Biochemist: What surface does this minibinder cover on its target, a bacterial arginase? Here are the sequences.

Target: MRNQYILTPYFLDRHDPALLDLARDDWTVNETTLQGDSEMARTLCVHRPLADRVAEAAEAGRRPVSVAGDCCATIPVMAGLQRAEIEPLFLWLDAHGDFNTWDTTPSGFLGGMPLAMMVGLGEQTMVENVRMDPIPDGDVIMSDGRDLDPGERQLVEASRLRHVPDVLELLTCDLSGRPVYVHFDTDILDPSEAPAMGYPAPGGPPSTDLERVFRHLAENCDIAALSISTWRSNMDKDGRSKSLCMGLFKILTG

Starting binder: SPLERKIRRLRRLVRDLEGRISYVEKLLEKDPGNKVLITEHEELKGRLEKIIESLKEAEEQYEREQ

Backbone model:
């Protein structure tokens, strides 16, 4: 399957022009005029064209590959897949749960909520903005999810979401029979190897474990879509985190 | 058709939400004062009501177009 890369050079509503260096000639670059008086309103502007481009790629028989600065961009990707009648298993690779609601969030950070939003919990404005139907929480596999807030942990444990705390267990996880959407939040990596992260979480898997997992997924799964939540460009002066993360992502994308 | 696909998706979502609600209710039987689960239960029920309304509207539109 041929990839269609779509680069969204934003962290929520904040433009990150350093990410533009990733783009190659055949990538779609999702830059747009941001309008509105709030982080939410401006982020909605980022998401609408992303959903359109994902749907166009999938309807054309190409695999959407979304590169963005934050995990909320998975919402428009899923919306685009739904328009193309793709209902995937959703593999969420992240040190965090991104499963907070307004009632559980310690900080109000929107980037800590998108997976809850996508399964129909908490804030729904981003989901409604792109007309994404909430997905079954039983279709979600989260790994390693080592850094969960207390209320967030309760929500995860109360859900049908499959929490896989050791990424190597994914080597034996049955992902056959359905298309898979793989989301790679780069902060899953231990900060000793990928330090340019806004929310570092110690005790992560080494890159060699992720390499094994990513090869397994690429060889044994019908990967219908991919996305990556990038490092923080202003923290990656030597490009170390960028090089590692894009190298790993390449194993998934081929 | 686009409308038929929407109806199928909404029906699946209704069944999924009903199952999730049932699971949370079972957890609440064991822990009835859990504020996080109570809030989740209320949110899921509110979502189900909205999806049922959307499904009803789509089904009525489909019947009009027949």
């Amino acid at each position: 399957m041929r990839n269609q890369y779509i680069l969204t050079p934003y962290f929520l509503d904040r433009h990150d022009p350093a990410l533009l260096d990733l783009a190659r000639d055949d990538w779609t670059v999702n830059e747009t005029t941001l309008q509105g008086d709030s982080e939410m309103a401006r982020t909605l502007c980022v998401h609408r064209p992303l959903a359109d481009r994902v749907a166009e790629a999938a309807e054309a028989g190409r695999r959407p590959v979304s590169v963005a600065g934050d995990c909320c961009a998975t919402i428009p990707v899923m919306a685009g897949l739904q328009r193309a009648e793709i209902e995937p298993l959703f593999l969420w690779l992240d040190a965090h749960g991104d499963f907070n609601t307004w009632d559980t969030t310690p900080s109000g950070f929107l980037g800590g909520m998108p997976l809850a939003m996508m399964v129909g919990l908490g804030e729904q404005t981003m989901v409604e903005n792109v007309r994404m139907d909430p997905i079954p929480d039983g279709d979600v596999i989260m790994s390693d999810g080592r850094d969960l807030d207390p209320g967030e942990r309760q929500l995860v444990e109360a859900s049908r979401l499959r929490h896989v705390p050791d990424v190597l267990e994914l080597l034996t996880c049955d992902l056959s029979g359905r298309p898979v959407y793989v989301h790679f939040d780069t902060d899953i990596l231990d900060p000793s190897e990928a330090p340019a992260m806004g929310y570092p979480a110690p005790g992560g898997p080494p890159s060699t474990d992720l390499e094994r997992v990513f090869r397994h997924l690429a060889e044994n799964c019908d990967i219908a879509a991919l996305s990556i939540s990038t490092w923080r460009s202003n923290m990656d002066k030597d490009g170390r985190s960028k090089s590692l993360c894009m190298g790993l992502f390449k194993i998934l994308t081929g | 058709s686009p409308l038929e696909r929407k109806i199928r998706r909404l029906r699946r979502l209704v069944r999924d939400l009903e199952g999730r609600i049932s699971y949370v209710e079972k957890l609440l039987e064991k822990d009835p004062g859990n504020k996080v689960l109570i809030t989740e239960h209320e949110e899921l029920k509110g979502r189900l009501e909205k999806i049922i309304e959307s499904l009803k509207e789509a089904e009525e539109q489909y019947e009009r177009e027949q």

Structural biologist: It covers a patch of loops and helices. The binder's first helix runs past the target's acidic Glu85, Glu87, Asp133 and Asp137 toward Ala158. Its second helix lies over the target's Gly120 to Gly122 loop and Leu155. Every structure and binding outcome here is a prediction from a modeled complex, with nothing measured.

Biochemist: What does Asp16→Val do in the binder's first helix?

Structural biologist: Asp16 rests against the target's Pro136, close to the like charge of Asp137. The candidate ranks worse than the starting design, which remains the baseline. No reliable pose emerges, so the contacts offer no explanation. Valine removes a possible repulsion, but its branched side chain is poorly suited to a helix, which may count against it.

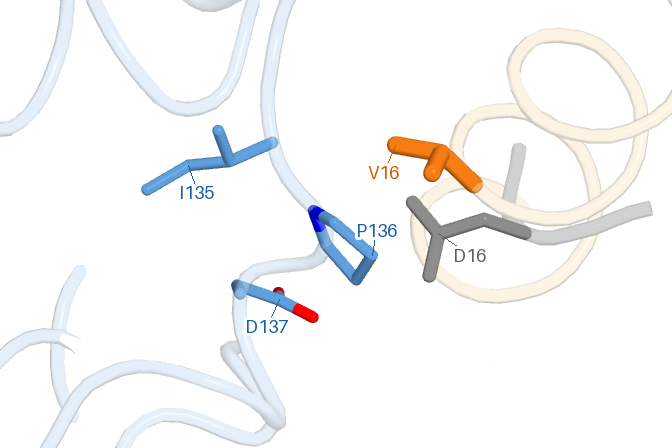
Asp16→Val beside the target's Pro136 and Asp137, with the old side chain in gray, the new one in orange and target residues in blue. Here and below, any dashes link polar atoms that lie close in one sampled model; the text goes by what most predictions agree on, which may be fewer bonds.

Biochemist: And Arg20→His, one turn along?

Structural biologist: Arg20 forms a salt bridge with the target's Asp137 and lies against Val119, hydrogen bonding to its backbone. The ranking is essentially unchanged, so the baseline keeps arginine. Histidine loses Val119 but still touches and hydrogen bonds to Asp137, while the binder's Thr39 picks up the target's Asp103. The gains and losses may roughly cancel.

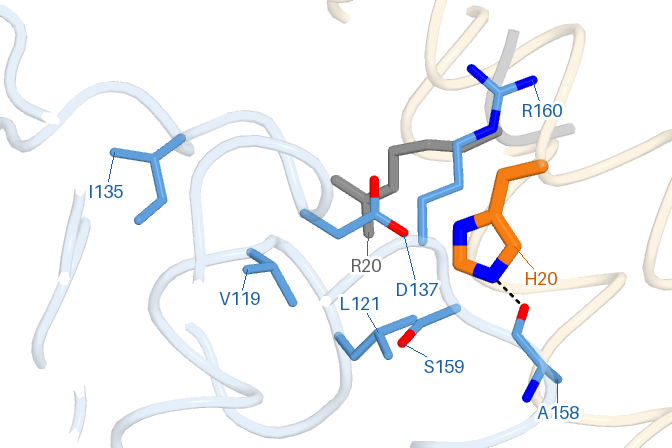
Arg20→His with the target's Val119, Ile135 and Asp137.

Biochemist: What about Arg9→Asn?

Structural biologist: Arg9, also in the first helix, lies against the target's Asp133 and pairs with its charge. This substitution is predicted to destabilize the complex and is dropped. The binder's placement becomes uncertain, plausibly because short, neutral asparagine cannot replace that salt bridge.

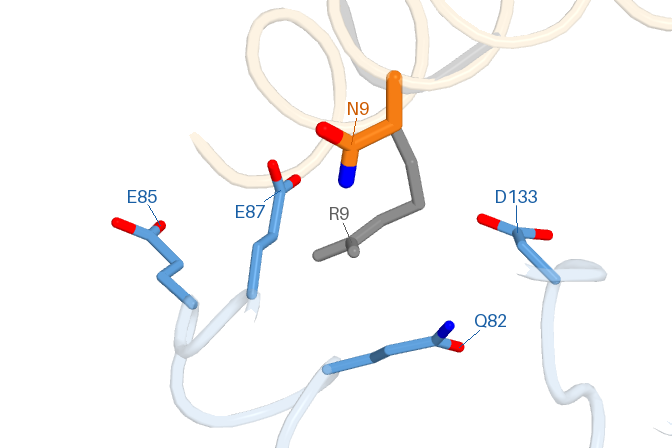
Arg9→Asn, laid onto the earlier design's pose, near the target's Glu85, Glu87 and Asp133.

Biochemist: How does Glu43→Thr fare in the second helix?

Structural biologist: Glu43 hydrogen bonds to the backbone of the target's Gly122, but sits near the negatively charged Asp103. The candidate ranks better and becomes the baseline. Threonine gives up the hydrogen bond and settles against the target's Leu121. A smaller, neutral residue probably fits this loop more easily and avoids the repulsion.

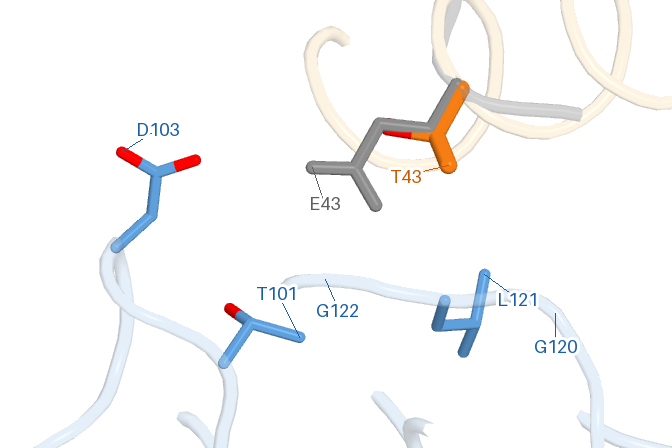
Glu43→Thr beside the target's Asp103, Leu121 and Gly122.

Biochemist: With Thr43 in place, what does Tyr23→His do?

Structural biologist: Tyr23, in the first helix, leans on the target's Ala158. The change is predicted to stabilize the complex, and it is carried forward. Histidine hydrogen bonds to the backbone of Ala158, so the likely benefit is a directed polar interaction where tyrosine offers only surface contact.

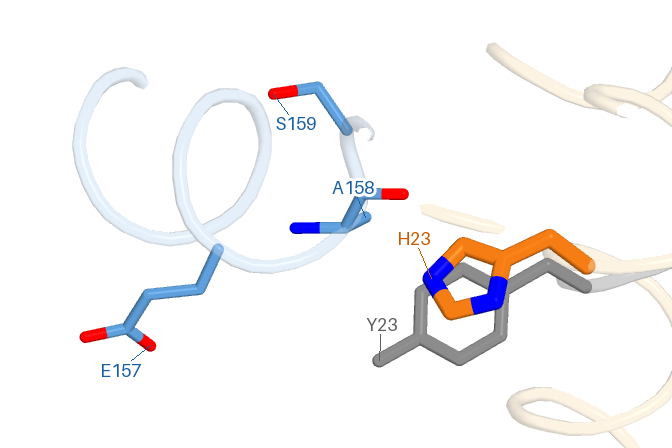
Tyr23→His near the target's Glu157, Ala158 and Ser159.

Biochemist: And Leu27→Ser, on the next turn?

Structural biologist: Leu27 also rests on the target's Ala158. With serine the design ranks far worse, so leucine stays. Serine only grazes the alanine, which suggests that this spot needs a nonpolar side chain long enough to cover its methyl group.

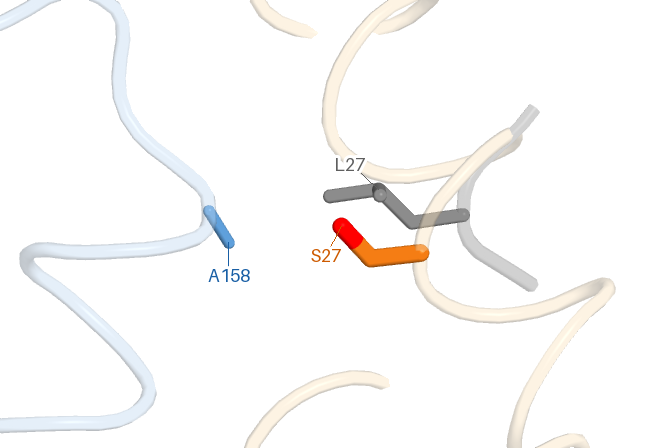
Leu27→Ser opposite the target's Ala158.

Biochemist: What happens with Arg5→Leu + Asp16→Leu?

Structural biologist: Near the binder's N-terminus, Arg5 touches the target's Glu85 and forms a salt bridge with it, while Asp16 contacts Pro136. Together the substitutions are predicted to destabilize the complex greatly, and neither is kept. There is no dependable pose, and the blame cannot be divided. Losing the salt bridge may matter, and so may losing a polar residue at 16, given the earlier result with valine.

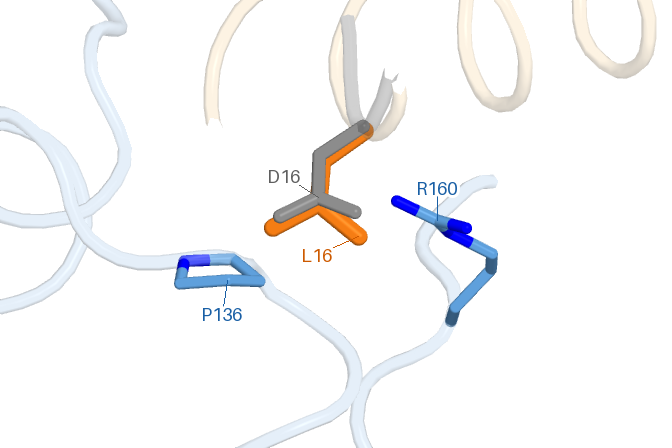
Asp16→Leu, laid onto the earlier design's pose, near the target's Pro136 and Arg160.

Biochemist: How about Thr43→Ser + Ser54→Lys, both in the second helix?

Structural biologist: Thr43 sits against the target's Leu121, and Ser54 has no consistent partner on the target. This pair ranks better and enters the baseline. Ser43 only brushes the Gly120 to Gly122 loop, while Lys54 forms a salt bridge with the target's Asp133. The binder's Gly19 also regains a backbone hydrogen bond to the target's Arg160. The new charge pair is an appealing explanation, but neither substitution appears alone, so neither can take the credit.

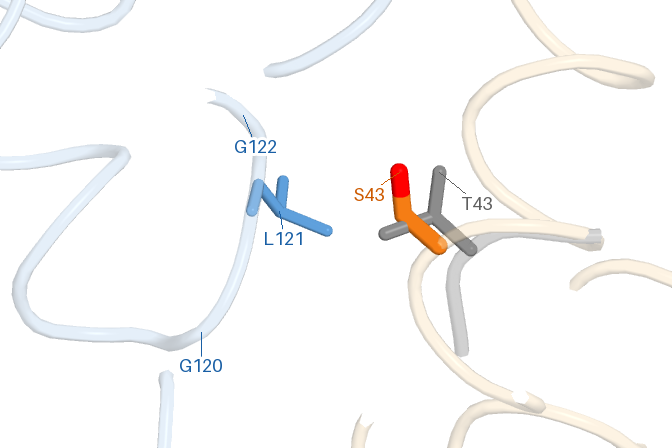
Thr43→Ser beside the target's Gly120, Leu121 and Gly122.

Biochemist: What does Arg9→Lys do?

Structural biologist: In the current baseline, Arg9 lies against the target's Glu87 and forms its salt bridge with Asp133. The candidate ranks far worse, and arginine is retained. Lysine pairs with Glu87 instead. The binder's Arg47 gains a hydrogen bond to the backbone of the target's Val119 but loses Gln124, while its Lys50 and Ile51 part from the target's Glu128 and Pro134. Taken with the asparagine result, this suggests that arginine's reach and broad charged tip hold a position that charge alone cannot.

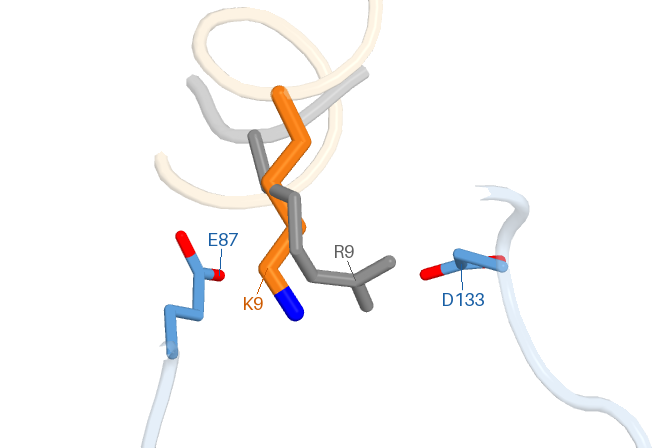
Arg9→Lys with the target's Glu87 and Asp133.

Biochemist: And His23→Met?

Structural biologist: His23 supplies the hydrogen bond to the backbone of the target's Ala158. Methionine is predicted to destabilize the complex severely and is set aside. The binder has no convincing placement, though a reasonable inference is that methionine's side chain cannot replace that bond.

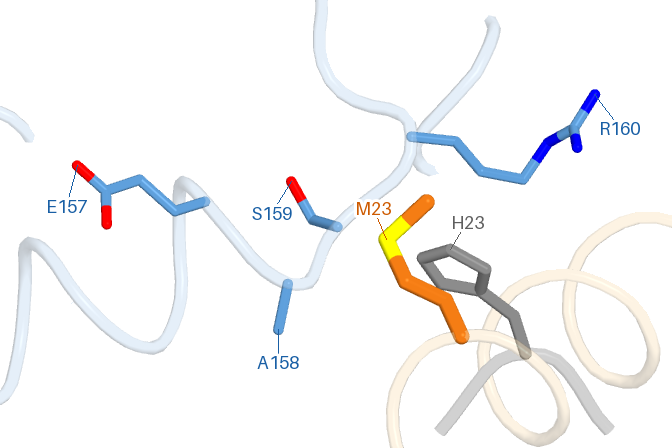
His23→Met near the target's Glu157, Ala158, Ser159 and Arg160.

Biochemist: What about His23→Val?

Structural biologist: It replaces the same hydrogen-bonding ring, and the candidate ranks far worse, leaving histidine in the baseline. Valine does touch the target's Ala158, but the binder's Gly19, Val36 and Lys50 lose their respective contacts with the target's Arg160, Thr104 and Glu128. Tyrosine, methionine and valine all fall short of histidine, so a compact polar ring probably helps seat the binder.

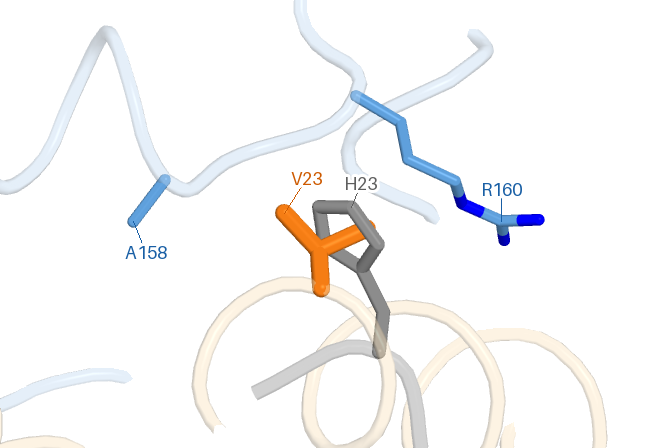
His23→Val with the target's Ala158 and Arg160.

Biochemist: How does Arg20→Lys + Glu40→Ile turn out?

Structural biologist: Arg20 links the target's Val119 backbone and Asp137, while Glu40, in the second helix, lies against Leu121 and Leu155. The combination ranks far worse and is discarded. No trustworthy pose shows which substitution is responsible. Lysine might not bridge both of arginine's partners, or branched isoleucine might fit poorly against the leucines. Since histidine is tolerated at 20, I would not call arginine indispensable.

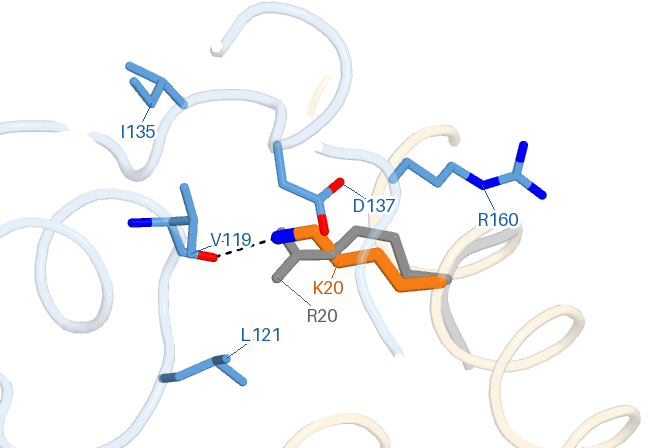
Arg20→Lys among the target's Val119, Leu121, Ile135 and Asp137.

Biochemist: And Leu13→Asp?

Structural biologist: Leu13, in the first helix, sits against the target's Asp133. A large destabilization of the complex is predicted, so the baseline is unchanged. The pose is uncertain, but the substitution removes nonpolar bulk and would put one carboxylate beside another, making repulsion a likely contributor.

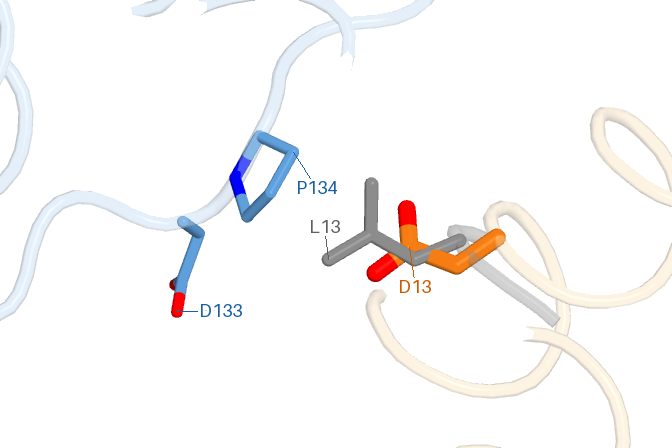
Leu13→Asp near the target's Asp133 and Pro134.

Biochemist: What does Arg47→Ala do in the second helix?

Structural biologist: Arg47 lies against the target's Gly120 and Gln124 and hydrogen bonds to the Gly120 backbone. The candidate ranks far better and takes over as the baseline. Alanine hardly reaches Gly120, but the binder's Ser43 now rests on the target's Leu121, and its Ile51 gains contact with Asp133. Removing a bulky side chain may let the helix settle more snugly, outweighing the lost hydrogen bond.

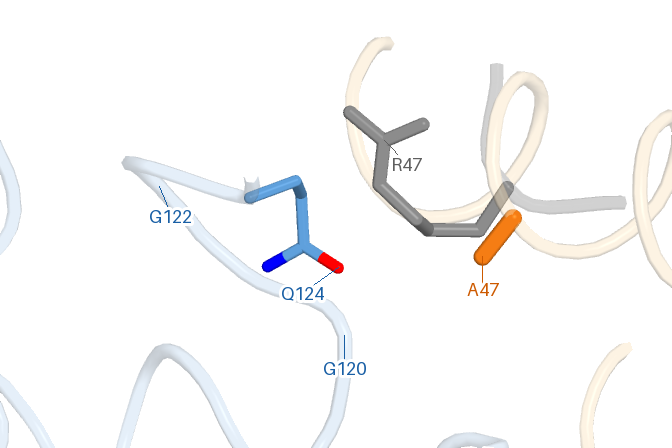
Arg47→Ala beside the target's Gly120, Gly122 and Gln124.

Biochemist: And Glu40→Ala?

Structural biologist: Glu40 contacts the target's Leu121 and Leu155. This substitution is predicted to stabilize the complex and is kept. Alanine makes only slight contact with either leucine, so added packing does not explain the gain. More likely it avoids holding a charge against a nonpolar patch, and it also favors the helix. The earlier isoleucine comes paired with another change, so it cannot tell us whether small size is essential.

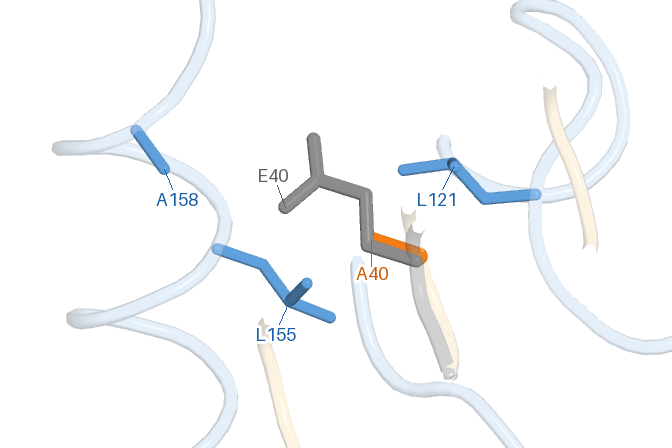
Glu40→Ala near the target's Leu121, Leu155 and Ala158.

Biochemist: Which design is best overall?

Structural biologist: That last candidate, which carries Tyr23→His + Glu40→Ala + Glu43→Ser + Arg47→Ala + Ser54→Lys. It ranks far better than the start, and its interface is predicted with confidence.

Final binder: SPLERKIRRLRRLVRDLEGRISHVEKLLEKDPGNKVLITAHESLKGALEKIIEKLKEAEEQYEREQ

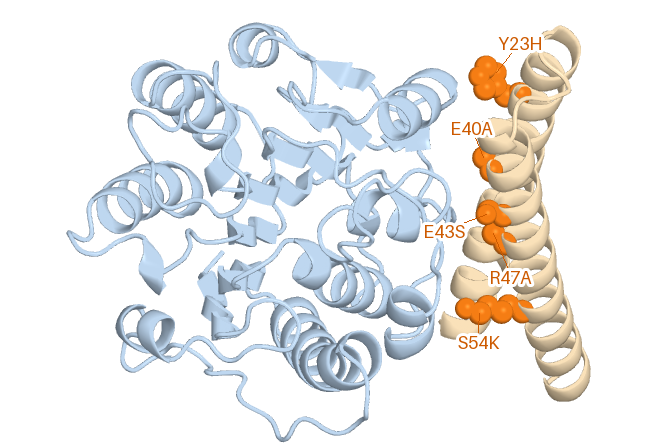
The whole final complex, with the target in pale blue, the binder in pale orange and the side chains that differ from the start as orange spheres.

Biochemist: So what does this target want from a binder?

Structural biologist: The predictions favor positive side chains facing its acidic residues. The binder's Arg5, Arg12, Arg20 and Lys50 pair with the target's Glu85, Glu87, Asp137 and Glu128, respectively, and both Arg9 and Lys54 pair with Asp133. The evidence for arginine specifically is clearest at 9, while 20 tolerates histidine.

At the target's Ala158, they favor histidine at binder position 23 for the backbone hydrogen bond and leucine at 27 for nonpolar cover. Leu13 and Asp16 are worth keeping against the target's Asp133 and Pro136. The binder's Val36, Leu44 and Ile51 add packing, though no candidate tests them.

Along the target's Gly120 to Gly122 loop and Leu155, the predictions favor small, neutral residues at binder positions 40, 43 and 47. They argue against long charged side chains at those positions, an acid at 13, valine at 16, and swapping His23 for a nonpolar residue.